Target, a cupin domain-containing protein from Flavobacteriaceae (possibly one domain of the full protein): MKHSTILFVIVLFIAFNSTAQAQKKSTMAKMPSTKIISAVDVEEEIDGQSARVSTVEVTLQPKAESMPHRHPGPVYGYVLEGTYEFKVEGQPLRTLHPGDTFYEPLMALHEVGTNPSSNSITRVLAIVTHPRSAKNLVILEKAMEMAE

Starting design, a 70-residue minibinder: NLSDEELFKILKKLFKKRGVDVDDSDIKRLAKYVNKEGDDLREEVIEYLQDPDQTPDDALYMQVYLLSQE

Folding the sequences together gives this model.
């Protein structure tokens, strides 16, 4: 009697928590998710400074999009999975597919970085060559506007 | 339930631990916005900032994103 009641409560608690965790992801799912795969100090310089090459995996959940931003060094990108809508200031909007590459010049405005799919993820590899002194690899345009 | 001031103090500690340089005025705005939105968002924000894989760039991104929704 006593042991059966305790087991029932434990099972219900576990199921309840699992559902709550799934629902909690909705706000953060609208933002890009990044993972630094490697960061290598290289012998070459960039922008007159000692350089680091950072390899970043970016995941976009369905309909996720990046805010307009810049990078403190050139970016060379590669689409790993899904569809990627991409625009850098001064260039046309591109729709990219797995195997496609893209390029962002040093400090160019990355205007659009969007997963247009409603049901599939997008993954891209972003390789950034930047000064080792760089504090942030992503410089948000909106943050500069809010500081004014 | 946390007050705006209590949440501000928690968020300030979390941002500092992640090495993110965010002005107190922005952290206060964030705390007020997050409390207004409710317990689910507050829990998501705290969990996001406590994630050991969280980088300064991701933490800053999240703060700017949420205030852009204000």
């Amino acid at each position: 009697m006593k042991h059966s009641t305790i087991l029932f409560v434990i099972v219900l608690f576990i199921a309840f928590n699992s559902t709550a965790q799934a629902q909690k992801k909705s706000t953060m799912a609208k933002m890009p998710s990044t993972k630094i795969i490697s960061a290598v100090d290289v012998e070459e310089e960039i922008d007159g400074q000692s350089a680091r090459v950072s390899t970043v995996e970016v995941t976009l959940q369905p309909k996720a999009e990046s805010m307009p931003h810049r990078h403190p060094g050139p970016v060379y990108g590669y689409v790993l999975e899904g569809t990627y809508e991409f625009k850098v200031e001064g260039q046309p909007l591109r729709t990219l597919h797995p195997g496609d590459t893209f390029y962002e010049p040093l400090m160019a405005l990355h205007e659009v970085g969007t997963n247009p799919s409603s049901n599939s993820i997008t993954r891209v590899l972003a390789i950034v060559t930047h000064p080792r002194s760089a504090k942030n690899l992503v410089i948000l345009e909106k943050a500069m506007e809010m500081a004014e | 339930n946390l007050s705006d001031e209590e949440l501000f103090k928690i968020l300030k500690k979390l941002f500092k631990k992640r090495g993110v340089d965010v002005d107190d005025s922005d952290i206060k705005r964030l705390a007020k916005y997050v409390n207004k939105e409710g317990d689910d968002l507050r829990e998501e924000v705290i969990e996001y900032l406590q994630d050991p894989d969280q980088t300064p760039d991701d933490a800053l991104y999240m703060q700017v994103y949420l205030l852009s929704q204000e």

The site combines a methionine-rich stretch of the target (T27, M28, M31 and P32), the strand around T34, a loop carrying M67, and the segment from N136 to A143. The binder's third helix lays L41, E44 and Y48 against the first stretch. Its fourth helix supplies hydrogen bonds from D57 and D58, then packing from Y61, M62, V64, Y65 and S68. All structures and effects here are computed, not measured. Each mutant is compared with the baseline, meaning the best design so far.

L60Y improves predicted binding. The binder's L60, in the fourth helix, only grazes target N136, whereas tyrosine packs against target L140. The longer aromatic side chain probably reaches a hydrophobic surface that leucine leaves unused. This mutant becomes the baseline.

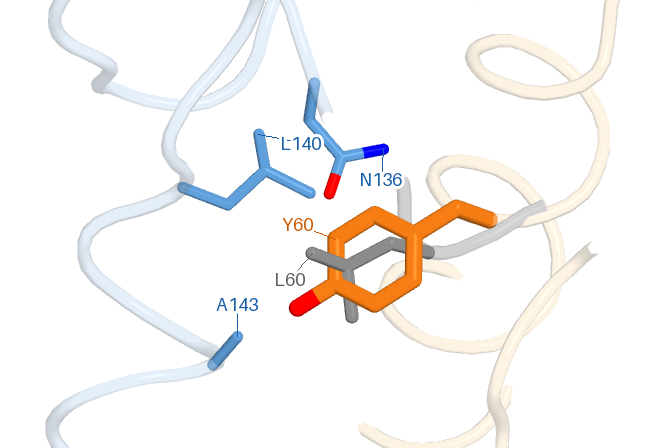
L60Y near target N136, L140 and A143, with the old side chain gray, the new one orange and target residues blue. Each close-up shows one of several predicted models, with close polar atoms joined by dashes; a bond that most other predictions lack is treated as absent in the text.

With E44Q, the modelled interaction gets weaker. In the third helix, E44 hydrogen-bonds to target S26 and the backbone of T27. Glutamine still lies against target M28 but bonds to the backbone of K24 instead. A carboxylate, whose oxygens both accept hydrogen bonds, seems to suit this spot better than an amide, and E44 stays.

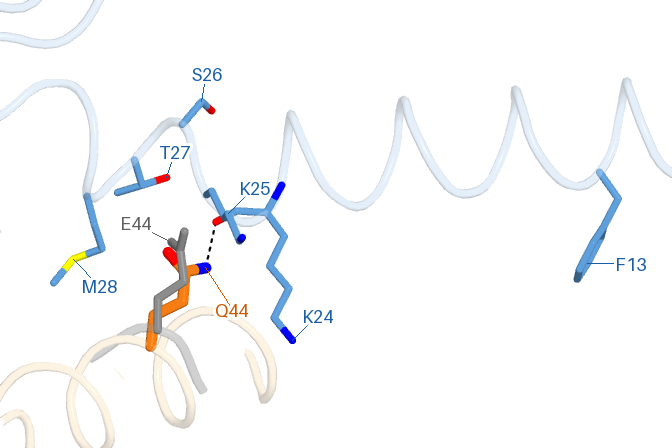
E44Q with target K24, S26, T27 and M28.

E43Q leaves predicted binding about the same. Neither side chain makes a lasting contact with the target, which probably explains why a swap that matters one position along is tolerated here. The baseline keeps E43.

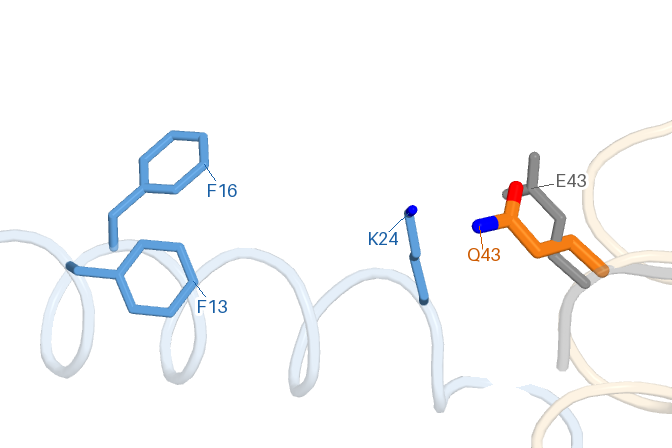
E43Q with target F13, F16 and K24.

V45S+P56Q+S68D gives a predicted gain. Near the end of the fourth helix, S68 already rests against target K142, and aspartate adds a salt bridge to it. Q56 brushes target K135 and N136, where proline had no steady contact, while position 45 still only skims target M28. Elsewhere, binder E44 gains a hydrogen bond to the target's M28 backbone, and binder T55 and D57 gain packing on target T34 and L137, respectively. The charge pair is a plausible contributor, but the changes cannot be separated. All three enter the baseline.

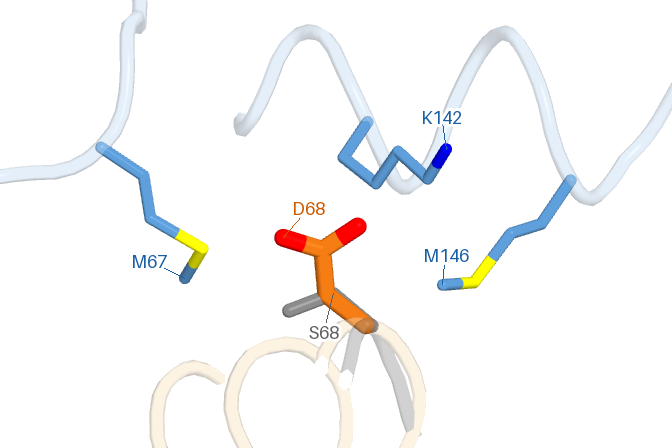
S68D with target M67, K142 and M146.

D53R+D57Y+Y65V is predicted to weaken binding sharply. D57 hydrogen-bonds to target N136 and the L137 backbone, while tyrosine packs on target I36 and L137 without either bond. Binder Y60 also loses its hold on target L140. V65 still meets target M31 and M67, and loop position 53 remains at the fringe of target T34. Trading polar anchors for bulk may be the problem, though no single change is isolated. None is kept.

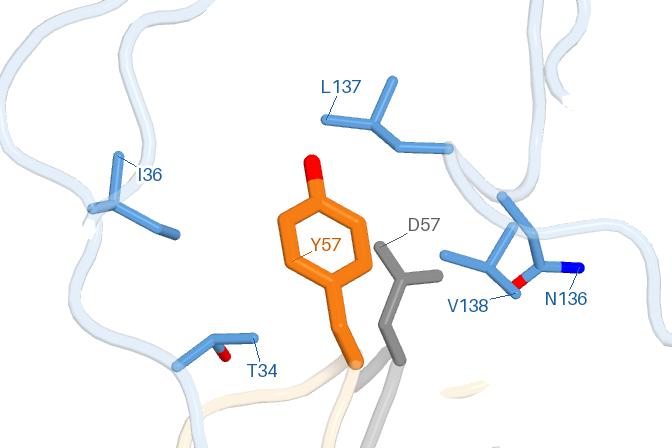
D57Y with target T34, I36, N136, L137 and V138.

E44W+Y61F+V64Q brings a large predicted loss, and the model no longer places the binder with confidence. In the baseline, E44 bonds to the target backbone at T27 and M28. Y61 sits among target M31, P32, M67 and L140 and bonds to the M67 backbone, and V64 packs on target M67, L140, K142 and A143. The mutant removes a carboxylate and a hydroxyl and puts an amide on a mostly greasy patch. Any of these could hurt, and the baseline stands.

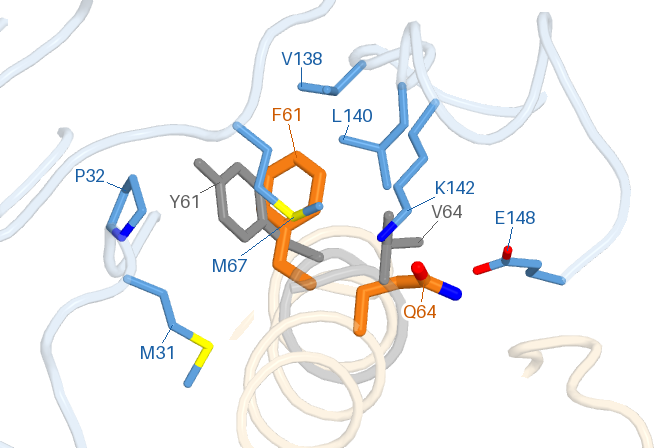
Y61F and V64Q with target M31, P32, M67, L140 and K142.

For D51Y+Y60F, predicted binding is greatly reduced, with no reliable pose to inspect. Binder D51 is a loop residue without steady target contact. In this baseline, Y60 packs on target N136, L140 and A143 and hydrogen-bonds to the L140 backbone. Phenylalanine lacks the hydroxyl for such a bond, but an effect of D51Y on the binder's loop cannot be excluded. Both changes are dropped.

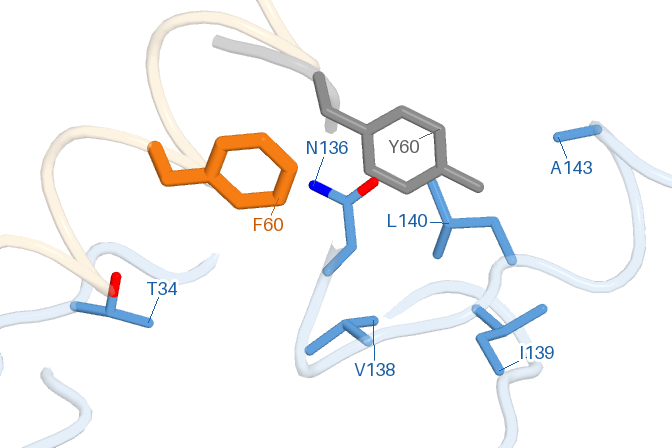
Y60F, laid onto the earlier design's pose, with target N136, I139, L140 and A143.

The modelled interaction gets much weaker with E44Q+Y60W+L67Y, and the binder's placement is again uncertain. E44Q was already unfavorable alone on an earlier baseline. Tryptophan replaces the tyrosine bonded to the target's L140 backbone, and a larger ring replaces binder L67, which packs on target M146. Crowding is possible, but there are no trustworthy new contacts to confirm it. The mutant is set aside.

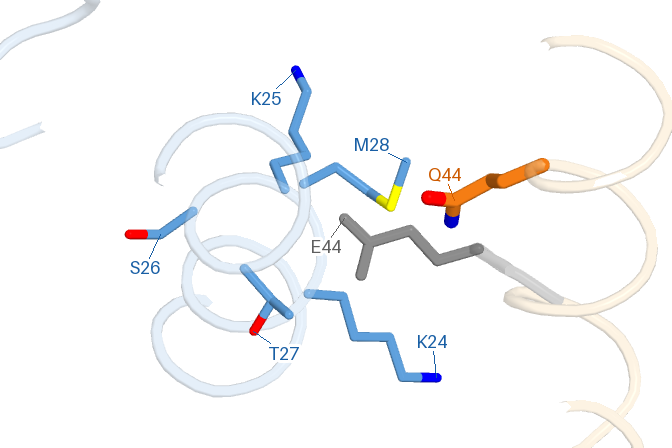
E44Q with target K24, K25, S26, T27 and M28.

Y60N+D68S produces a large predicted loss. Asparagine only grazes target N136 and L140, giving up tyrosine's packing and backbone hydrogen bond. Serine stays against target K142 but cannot form the salt bridge. The binder also shifts, and its E44 loses the bond to the target's M28 backbone. Loosening two anchors on the same helix probably lets it slip, so Y60 and D68 remain.

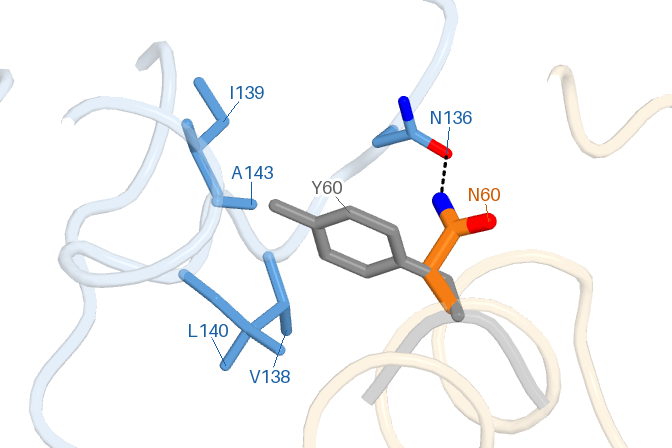
Y60N with target N136, V138, I139, L140 and A143.

S45N+E47H is predicted to weaken binding greatly and yields no dependable pose. Both positions lie in the third helix, where S45 just touches target M28 and E47 just touches target K24. Such light contacts do not explain so large an effect. Neither change is carried forward.

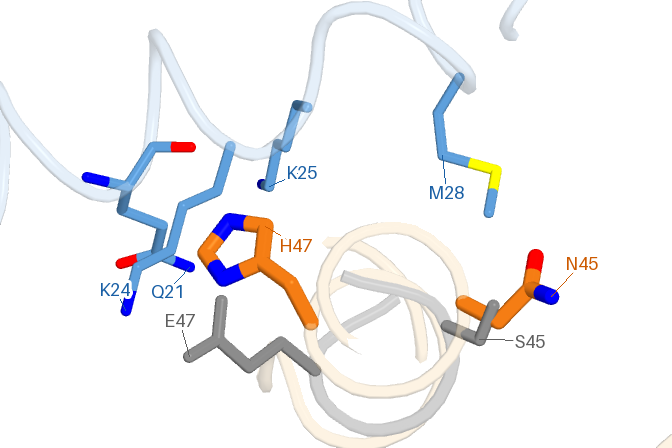
S45N and E47H, laid onto the earlier design's pose, with target Q21, K24, K25 and M28.

With E47N+D58Q+V64W, predicted binding falls a long way. D58 packs on target S33 and T34 and bonds to both the side chain and backbone of T34. The longer glutamine keeps a bond to T34 but moves its backbone bond to target P32. W64 reaches target M146 while leaving M67, and N47 loses the faint contact with target K24. Binder T55 also lets go of target T34, and binder L67 of target M146, although binder L66 now meets target M28. The larger side chains may disturb a close fit, and the baseline is retained.

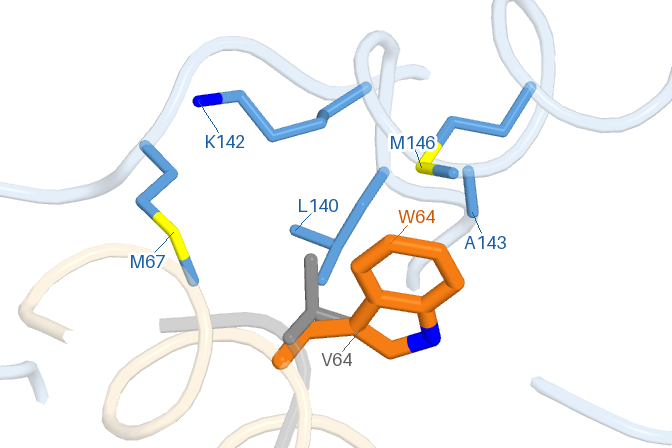
V64W with target M67, L140, K142, A143 and M146.

N1S leaves predicted binding essentially unchanged. The binder's first residue has no steady target contact as either asparagine or serine, so little effect would be expected. The change is not adopted from this mutant.

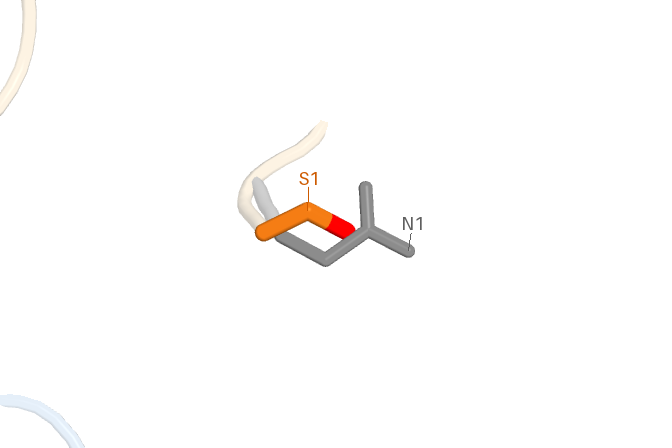
N1S, with the old binder laid onto the new pose and no target residue close enough to draw.

Y48I+D58S makes the modelled interaction far weaker. Y48, in the third helix, covers target M28 and M31, but isoleucine reaches only M28. Serine keeps a hydrogen bond to target T34 while losing aspartate's backbone bond and its packing on S33 and T34. Binder E44 loses its bond to the target's M28 backbone too, though binder T55 picks up target I36. Both replacements may be too short for their jobs, and neither is kept.

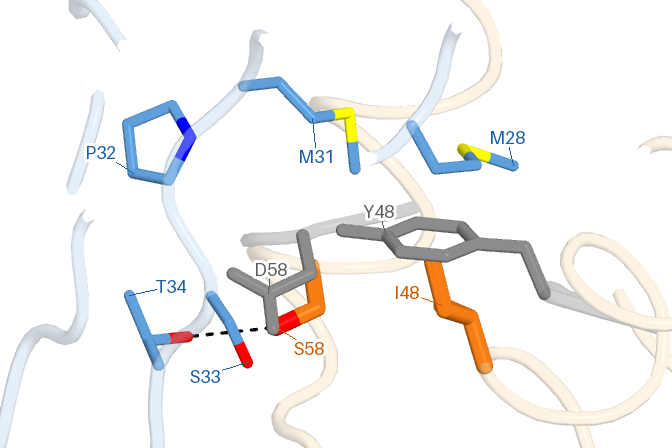
D58S and Y48I with target M28, M31, P32, S33 and T34.

N1S+Q54V is predicted to strengthen binding. Since N1S alone made no clear difference, Q54V is the likelier source. The contacts do not explain it: Q54 only brushes target S33, valine has no steady contact, and binder T55 stops packing on target T34. Valine might favor a useful shape in the loop before the fourth helix, but that is a guess. Both changes join the baseline.

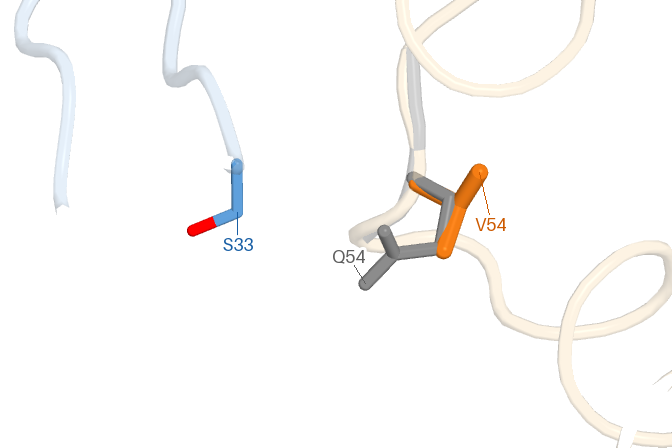
Q54V with target S33.

With D53L, predicted binding stays about level. Aspartate and leucine at this loop position both make only glancing contact with target T34, so the charge seems to matter little. D53 stays.

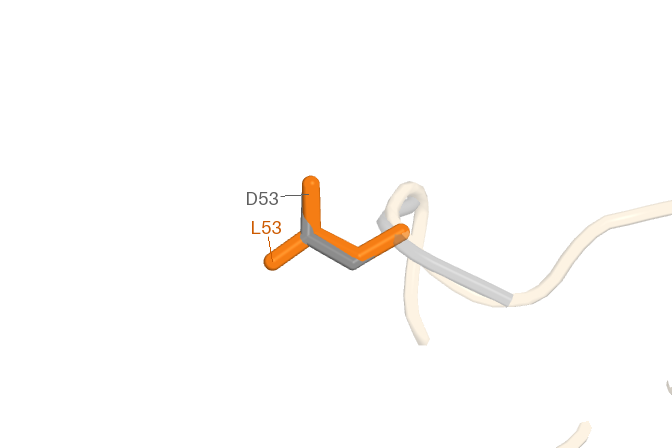
D53L, with no target residue close enough to draw.

L41M+Y60L results in a predicted loss. Methionine packs on target T27 as leucine did, but L60 barely reaches target N136 and L140 and cannot make tyrosine's backbone bond. Binder E44 also loses its hold on target T27, and the baseline's salt bridge between binder D21 and target K135 disappears. The result agrees with the earlier predicted gain from L60Y, though L41M may contribute. The baseline is unaltered.

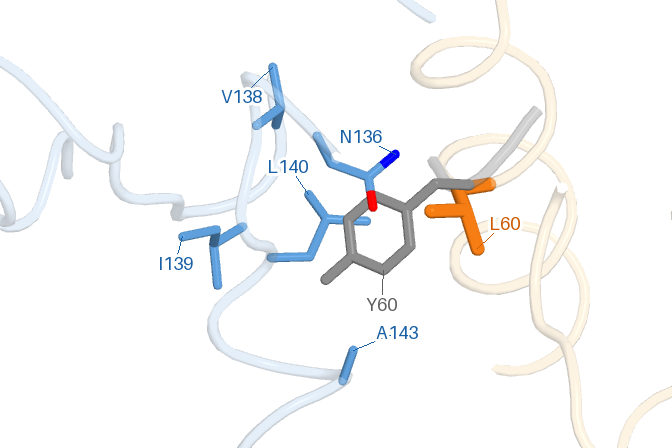
Y60L with target N136, V138, I139, L140 and A143.

Predicted binding is reduced by L41V+Y60F+M62L. The shorter V41 no longer reaches target T27, while L62 packs on target M28 and M31 as methionine did. F60 packs on target L140 and A143 but loses N136 and the bond to the L140 backbone. Binder D57 gains contact with target V138, but binder D21 and E44 again lose target K135 and T27, respectively. The pattern suggests that the hydroxyl at position 60 matters as well as the ring, although Y60F is never tested alone. These changes are discarded.

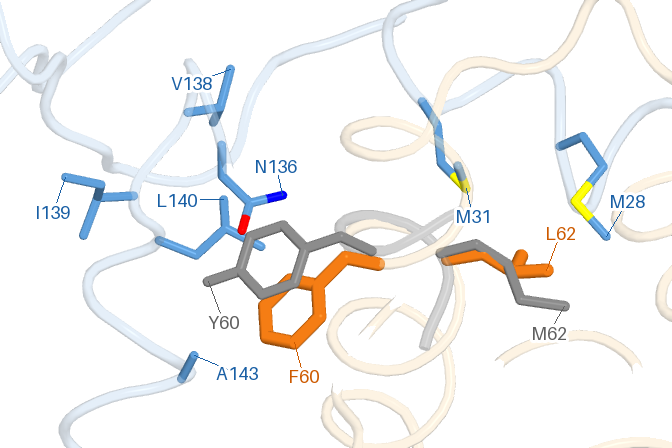
Y60F and M62L with target M28, M31, N136, L140 and A143.

Y48I on its own weakens the modelled interaction. Isoleucine packs on target T27 and M28 but gives up M31, which it also lost when paired with D58S. Tyrosine's long, flat side chain appears better able to span both methionines, so Y48 is retained.

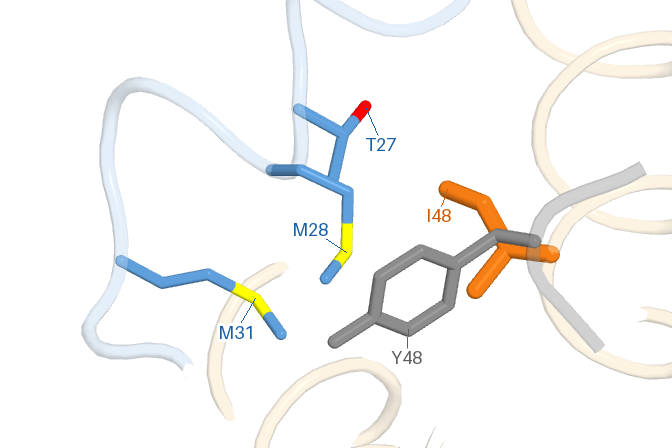
Y48I with target T27, M28 and M31.

The best design overall carries N1S+V45S+Q54V+P56Q+L60Y+S68D. Its predicted binding is far better than that of the starting design, and its interface is modelled with confidence.

Final sequence: SLSDEELFKILKKLFKKRGVDVDDSDIKRLAKYVNKEGDDLREESIEYLQDPDVTQDDAYYMQVYLLDQE

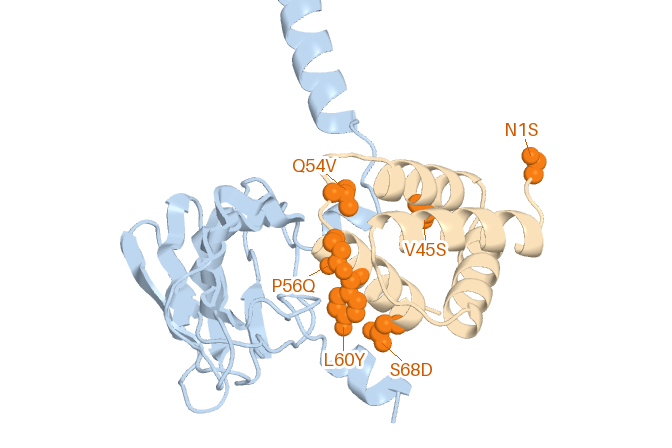
The whole final complex, with the target pale blue, the binder pale orange and side chains that differ from the start as orange spheres.

For this target, the predictions favor a hydrophobic center ringed by well-placed polar groups. Binder Y48, Y61, M62 and Y65 cover the patch formed by target M28, M31 and M67, with a compact V64 against target M67, L140 and A143, and L41 against target T27. Tyrosine is the favored residue at binder positions 48 and 60, each supported by a single change. At 60 it offers both packing on target L140 and a hydrogen bond to its backbone, much as binder Y61 does at target M67.

Around that center, the predictions favor acidic side chains: binder E44 for target S26 to M28, D57 for N136 and L137, D58 for T34, and D68 for K142. Binder D21 pairs with target K135, and binder T55 and Q56 hydrogen-bond to target T34 and N136. Among the acids, only E44 is tested in isolation, so the case for the others is less certain. The changes to avoid are those that remove backbone hydrogen bonds or shorten the tyrosines, and probably those that add bulk at binder positions 57, 58 or 64. Binder positions 1, 43 and 53 tolerate the single changes tried, but light contact is no guarantee of freedom, as the predicted loss with S45N+E47H shows.